# A minibinder against a GreA/GreB C-terminal domain-containing protein

The starting design was a 70-residue minibinder that laid two helices against its target, a transcription elongation factor GreA/GreB C-terminal domain-containing protein from a Verrucomicrobiota bacterium.

Target sequence: MSRAFVREDVDPPERSGRKRSASGLPPGAVNYITARGAARLQAELAGSCAVGDKSERTTELKRILGSVKIVEPPDGSSKSVSFGATVSLRDPHDKTETHTIVGVDELDLEPDAVSWISPLGKALLASQLGDRITLEDGRTVKIVKIE

Starting binder: QRRRRRRARRQRRRERDEDIRLIIQILQNQFRNLQAVRARGGHGSARHRRLERELLANMQQVFRALLALQ

Folding the sequences together gives this model.
């Protein structure tokens, strides 16, 4: 099967010695995406193809969808934070905030998105229900819900 | 001018055929993902049911796009 819209790698070179993929991933990282995010991008691409769109966005969607590994949602029985989960954090003032851990190519598709490769995403992925973590702003918060 | 028009038509046909093949691959992938979500439906949560509905709606949208290209 030929890649009809991509004959050459068109990723621009980064500054010397430091390269990142078009999606902003470190070299060698798997491009994870949630099932929901993948379905949304697939629908966007199909709609663009149906109208003959040849924009850079359409080319980018083809590249993204050719590179992603789709992660199915957790079955809901685990107390560990996993990719695609929505976690609720409670601060010392009893205020709650939520974050959904997602892939880099769906950040603008989720209202409370956090990238799995961000400092917060990494800290959450190493955590379980009831754990306390220290945020970048210095607050210590507790994981009170995982959905 | 006539030769340029013929070359443009052939290119457009090739691009359309490639897009059709890509959308068929997308539909195949979406069927597999939907099957995987349904296999896990033993939990029956509202979240899982909403995901299943969203995947199905997106699949229908992709199928409509395929029909539009035919």
């Amino acid at each position: 099967m030929s890649r009809a819209f991509v004959r050459e790698d068109v990723d621009p070179p980064e500054r010397s010695g430091r390269k990142r993929s078009a999606s902003g991933l470190p070299p060698g990282a798997v491009n994870y995406i949630t099932a929901r995010g993948a379905a949304r991008l697939q629908a966007e691409l199909a709609g663009s193809c149906a109208v003959g769109d040849k924009s850079e966005r359409t080319t980018e969607l083809k590249r993204i969808l050719g590179s992603v590994k789709i992660v199915e949602p957790p079955d809901g029985s685990s107390k560990s934070v996993s990719f695609g989960a929505t976690v609720s954090l409670r601060d010392p003032h009893d205020k709650t905030e939520t974050h959904t851990i997602v892939g880099v190519d769906e950040l603008d598709l989720e209202p409370d998105a956090v990238s799995w490769i961000s400092p917060l995403g990494k800290a959450l992925l190493a955590s379980q229900l009831g754990d306390r973590i220290t945020l970048e702003d210095g607050r210590t918060v507790k994981i009170v819900k995982i959905e | 001018q006539r030769r340029r028009r013929r070359r443009a038509r052939r290119q457009r046909r090739r691009e359309r055929d490639e897009d059709i093949r890509l959308i068929i691959q997308i539909l195949q992938n979406q069927f597999r993902n939907l099957q995987a979500v349904r296999a896990r439906g033993g939990h029956g949560s509202a979240r899982h049911r909403r995901l299943e509905r969203e995947l199905l709606a997106n699949m229908q949208q992709v199928f409509r796009a395929l029909l539009a290209l035919q």

Binder helix 1 rested L22, I23 and I26 on a target helix at L45, A46 and Q42, while helix 2 set N58, V62, A65 and L69 along its alanine-rich face. Salt bridges joined binder D19 to target K54 and K62, binder R40 to target E72, and binder E54 to target R36.

All structures here were modeled, and every binding effect is a prediction rather than a measurement.

## 1. D19→N, N33→S

Introducing D19→N and N33→S raised the binder's predicted affinity over the starting design. Position 19 traded its salt bridges for a hydrogen bond to the backbone of target C49, while position 33 went from grazing target I70 to grazing E72. Either mutation could have been responsible, and the mutant became the current lead.

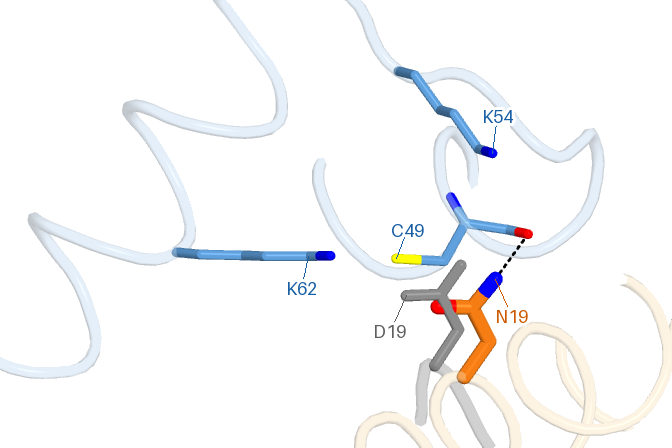
D19→N beside target C49, K54 and K62, with the old side chain gray, the new one orange and target residues blue. Throughout, dashed lines are the polar contacts of just the one model drawn; some don't hold up in repeat predictions, and the text doesn't count them.

## 2. L22→F, I23→V

L22→F with I23→V likely made a far poorer binder than the current lead, and both were dropped. F22 still met target L45 and added C49, and V23 stayed on target A46. The aromatic ring may have been too bulky against this helix, though it was not tested alone.

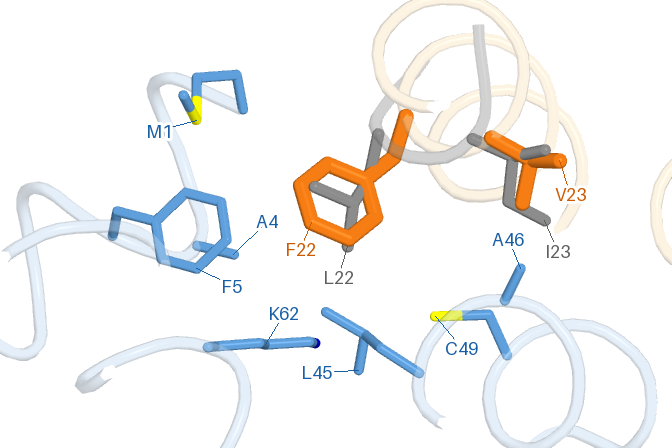
L22→F and I23→V near target L45, A46, C49 and K62.

## 3. L51→F, A68→E

On this prediction, L51→F and A68→E would weaken binding, so the lead stood. F51 added target A35 to the leucine's partners, R36 and P73. Binder E68, like the alanine, only brushed target A50. These contacts did not explain the decline.

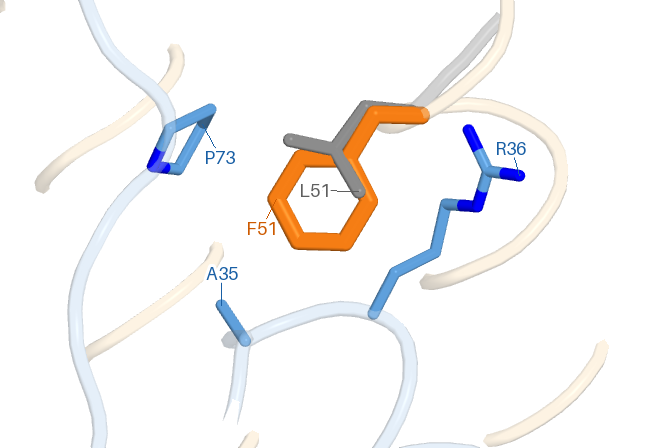
L51→F beside target A35, R36 and P73.

## 4. I26→L, L51→Y

The computed effect of I26→L and L51→Y was roughly neutral, and neither was kept. L26 retained target Q42 and L45 and added A46. Y51 reached target A35 and hydrogen-bonded to the backbone of target R36. Binder R50 also came close to that arginine, so repulsion may have offset the gains.

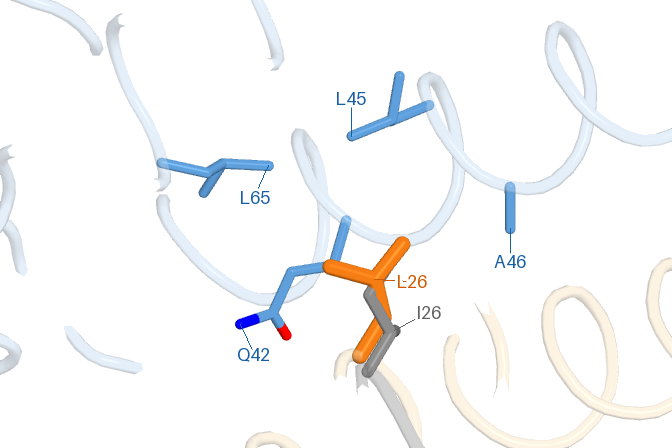
I26→L among target Q42, L45 and A46.

## 5. I26→S, A36→M, A65→V

Introducing I26→S, A36→M and A65→V lowered predicted affinity, leaving the lead unchanged. M36 stayed on target E72 and V65 added target A50, but neither S26 nor L22 now reached target L45, and binder N19 lost its hydrogen bond. A small polar serine plausibly left a gap in the hydrophobic patch, although the mutations were not separated.

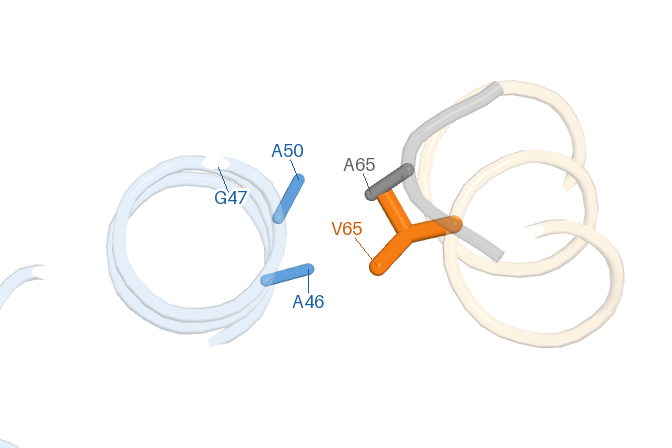
A65→V beside target A46, G47 and A50.

## 6. A36→I

A36→I likely made a better binder, and this mutant became the current lead. Isoleucine lay against target E72, as alanine had. Nearby, binder R40 shifted its packing from target P73 to P74, and binder R47 and H48 settled onto P73. The branched side chain may have helped seat this end of the binder on the target loop.

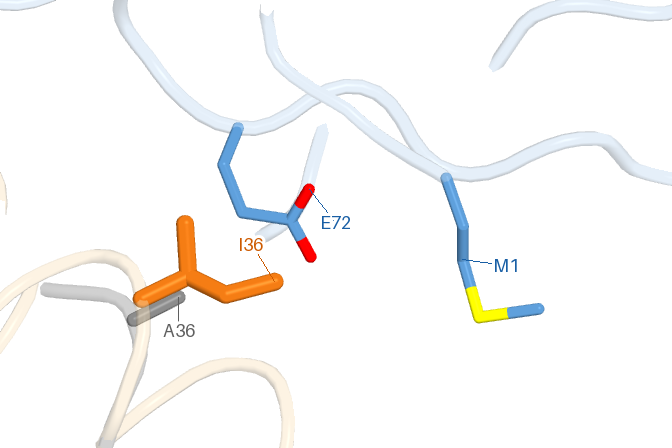
A36→I with target M1 and E72.

## 7. R40→K, Q61→I, V62→A

R40→K, Q61→I and V62→A were predicted to weaken binding and were discarded. K40 lacked the arginine's hydrogen bond to the target E72 backbone and its contact with P74. I61 remained on target A43, while A62 only skimmed A46, where valine had covered both alanines. Either loss could have mattered.

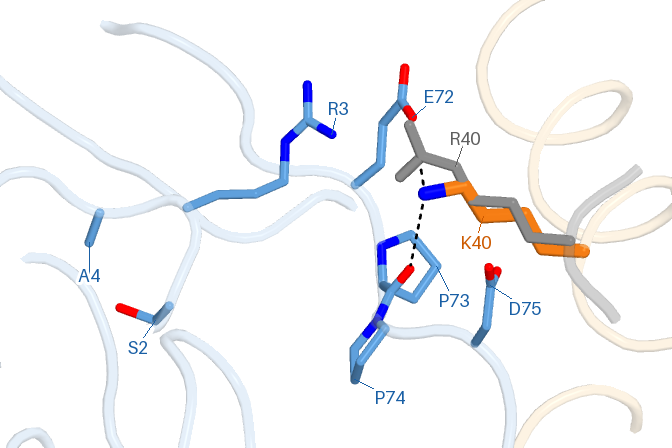
R40→K along target E72, P73, P74 and D75.

## 8. S33→G, L55→I

The modeled effect of S33→G and L55→I was strongly unfavorable, so the lead held. Glycine removed the serine's hydrogen bond to target E72, while position 55 remained peripheral near target A39. Binder R40 also slipped off target P74 and D75. Glycine's flexibility may have loosened helix 1, but its share of the effect was not isolated.

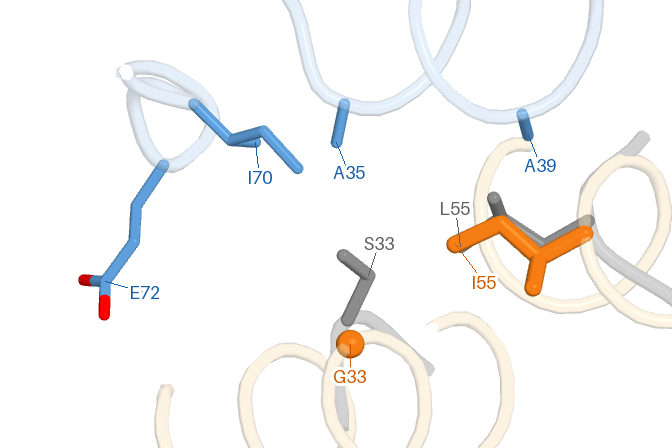
L55→I and S33→G with target A35, A39, I70 and E72.

## 9. E54→W

Introducing E54→W left predicted affinity about level, and glutamate was retained. Tryptophan gave up the salt bridge to target R36 and instead spread across target R36, A39 and R40. The broader packing apparently made up for the lost charge pair.

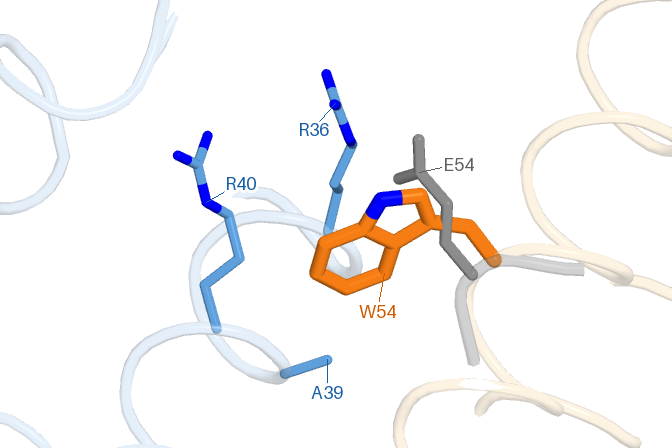
E54→W against target R36, A39 and R40.

## 10. R40→K

R40→K alone likely gave a poorer binder than the current lead and was not kept. Lysine again held target P73 and D75 but released E72 and P74, and binder R47 and H48 lost contacts with the same loop. Arginine's broad guanidinium group can bridge backbone carbonyls, which probably suited this site.

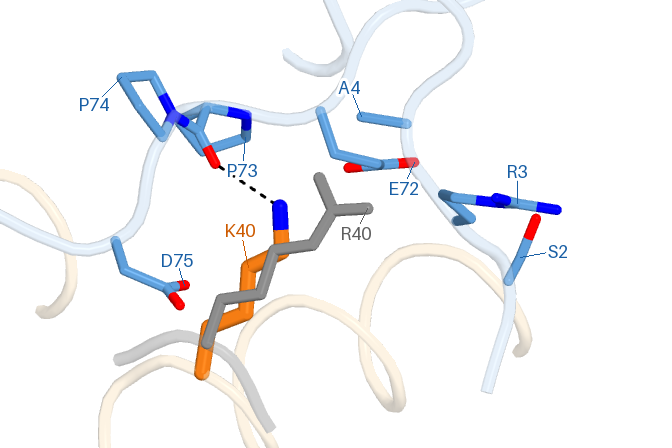
R40→K beside the target loop from E72 to D75.

## 11. E15→F

On this prediction, E15→F would make binding far weaker, so E15 stayed. The salt bridge to target K54 disappeared and the binder shifted, placing F15 on target P26, A29 and I117. Binder L22, Q30 and S33 lost interactions with target L45, Q42 and E72. The charge pair may have held the binder in register, or the ring may have favored another patch.

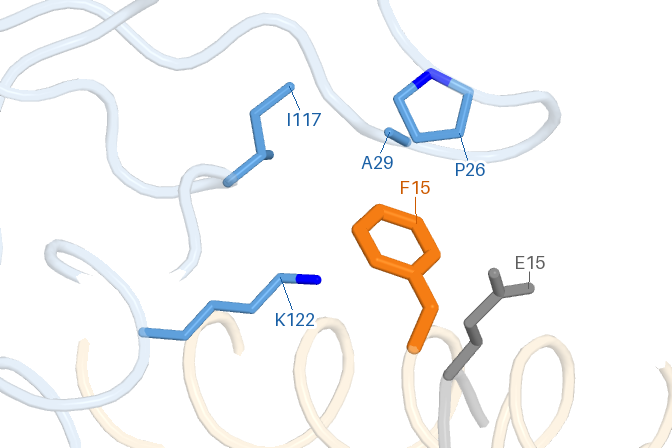
E15→F near target P26, A29 and I117, with the old binder laid onto the new pose.

## 12. L22→I, Q30→L, N58→A

The computed effect of L22→I, Q30→L and N58→A was favorable, making this mutant the current lead. I22 extended from target L45 to C49 and K62. L30 exchanged hydrogen bonds to target A39 and Q42 for packing against A39, and A58 largely withdrew from target A39 and A43. Binder I23 and I26 also gained contacts. Together, the mutations may have allowed a closer nonpolar fit to the target helix.

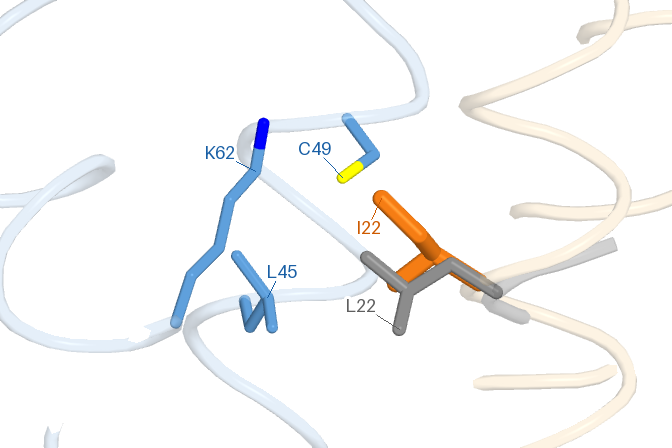
L22→I among target L45, C49 and K62.

## 13. I23→V, Q61→I

Introducing I23→V and Q61→I kept predicted affinity near that of the new lead, and neither was adopted. The shorter V23 held target A46 but lost C49, whereas I61 made fuller contact with target A43. These changes may have balanced out.

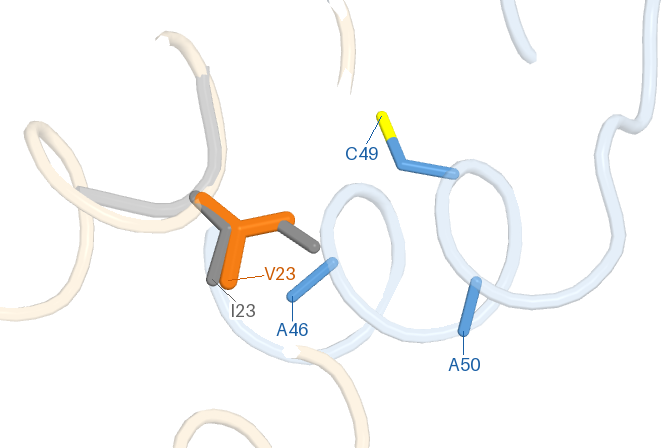
I23→V beside target A46, C49 and A50.

## 14. N29→D, S33→Y

N29→D with S33→Y likely produced a much poorer binder, and the lead stood. Y33 lay on target I70 in place of the serine's hydrogen bond to target E72, with which binder V37 and R40 also lost interactions. D29 remained at the fringe of target Q42. The large ring may have disturbed the fit at the loop, though the added charge could also have contributed.

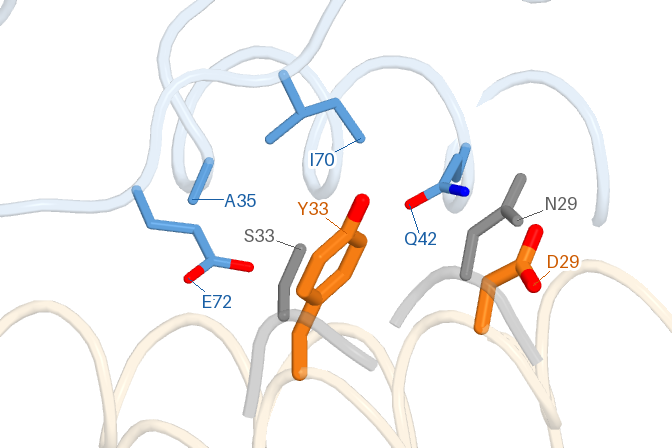
S33→Y and N29→D with target Q42, I70 and E72.

## 15. R40→K, R47→K, H48→D

R40→K, R47→K and H48→D were predicted to leave binding about the same and were not carried forward. K40's only link was a hydrogen bond to the target P74 backbone, and D48 nearly left the loop. K47 lost target P73 but kept its bond to G84 and added hydrogen bonds to T86 and the E147 backbone. These may have compensated for losing arginine at position 40.

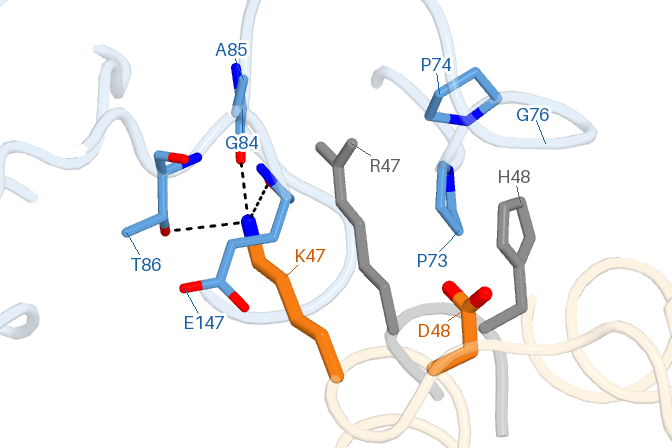
R47→K and H48→D near target P73, P74, G84, T86 and E147.

## 16. V37→E, L55→Y, A65→V

The predicted effect of V37→E, L55→Y and A65→V was strongly unfavorable, and all were dropped. The mutant could not be placed reliably on the target, so its contacts offered no explanation. In the lead, V37 touched target E72, L55 grazed target A35 and A39, and A65 sat on target A46. Repulsion between binder E37 and target E72 was one possibility.

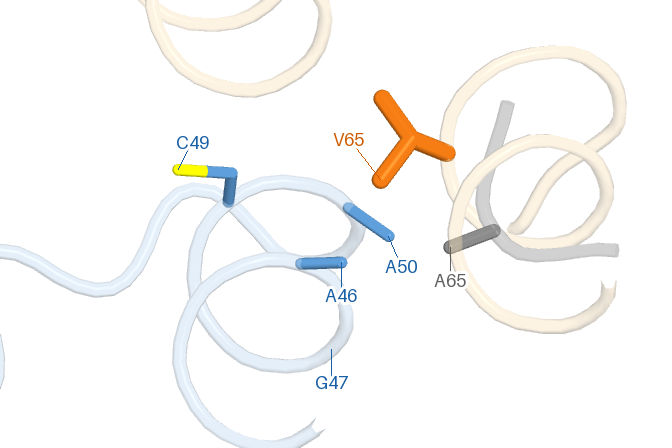
A65→V near target A46, C49 and A50, with the mutant laid onto the earlier design's pose.

## 17. I23→V, L30→I

Introducing I23→V and L30→I roughly preserved predicted affinity, and the lead was unchanged. V23 again lost target C49, while position 30 moved from target A39 to Q42. Both sites seemed to tolerate a similar aliphatic side chain.

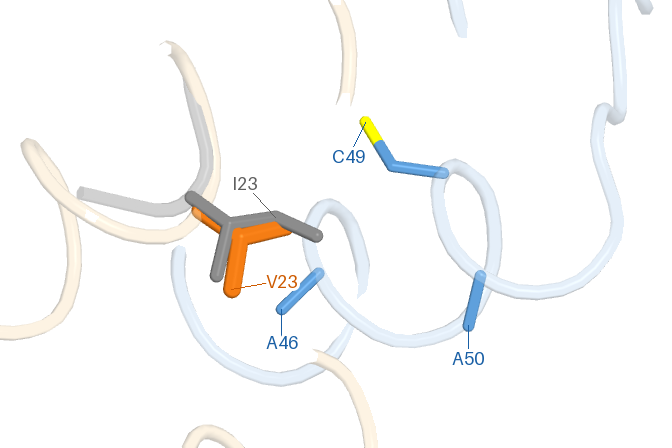
I23→V with target A46, C49 and A50.

## 18. R40→M

R40→M likely made a poorer binder than the current lead and was rejected. Methionine could not supply the arginine's backbone hydrogen bonds and only brushed target E72 and P73. Binder S33 and V37 also lost target E72, suggesting that the arginine had steadied its neighbors.

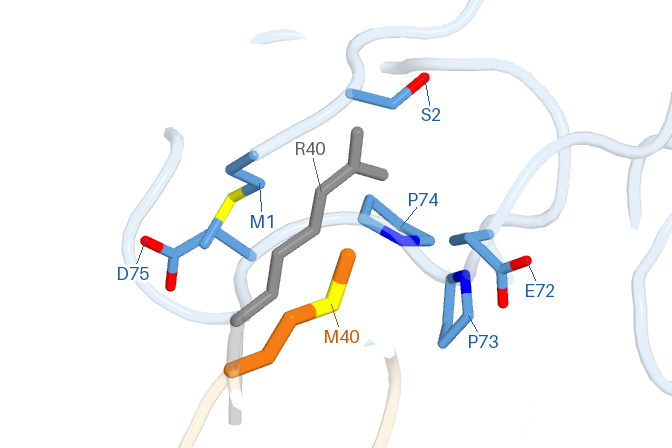
R40→M beside target E72, P73, P74 and D75.

## The final design

The best design was mutant 12, which carried D19→N, L22→I, Q30→L, N33→S, A36→I and N58→A. It was predicted to bind far better than the start, and its interface was modeled with confidence.

Final binder: QRRRRRRARRQRRRERDENIRIIIQILQNLFRSLQIVRARGGHGSARHRRLERELLAAMQQVFRALLALQ

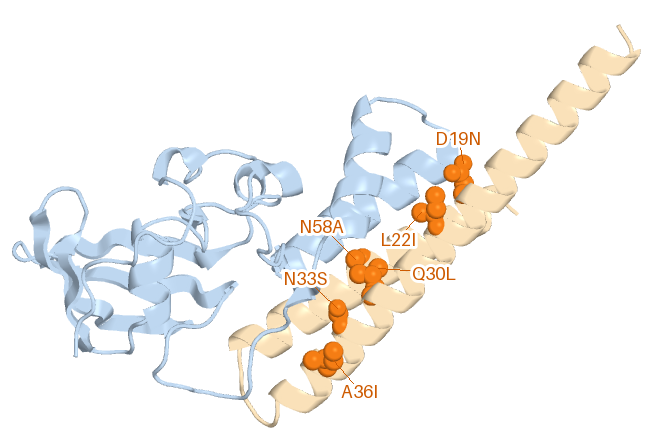
The final complex, with the target pale blue, the binder pale orange and side chains that differ from the start as orange spheres.

## What this target wants from a binder

Along the target helix from A39 to A50, the predictions favored aliphatic side chains: binder I22, I23, I26 and L30, supported by V62, A65 and L69. At one end, they favored binder E15 paired with target K54, with binder N19 bonded to the target C49 backbone. At the target's E72–D75 loop, they favored a small hydrogen-bonding serine at binder position 33, branched nonpolar residues at 36 and 37, and arginine at 40, with binder R47 and H48 alongside. Near target R36, binder position 54 accepted either glutamate or tryptophan.

Single mutations argued against phenylalanine at 15 and lysine or methionine at 40, although lysine was tolerated when 47 and 48 also changed. Combined mutations suggested, less certainly, avoiding aromatic bulk at 22 or 33, glycine at 33, small residues at 26 or 62, and an acid at 37.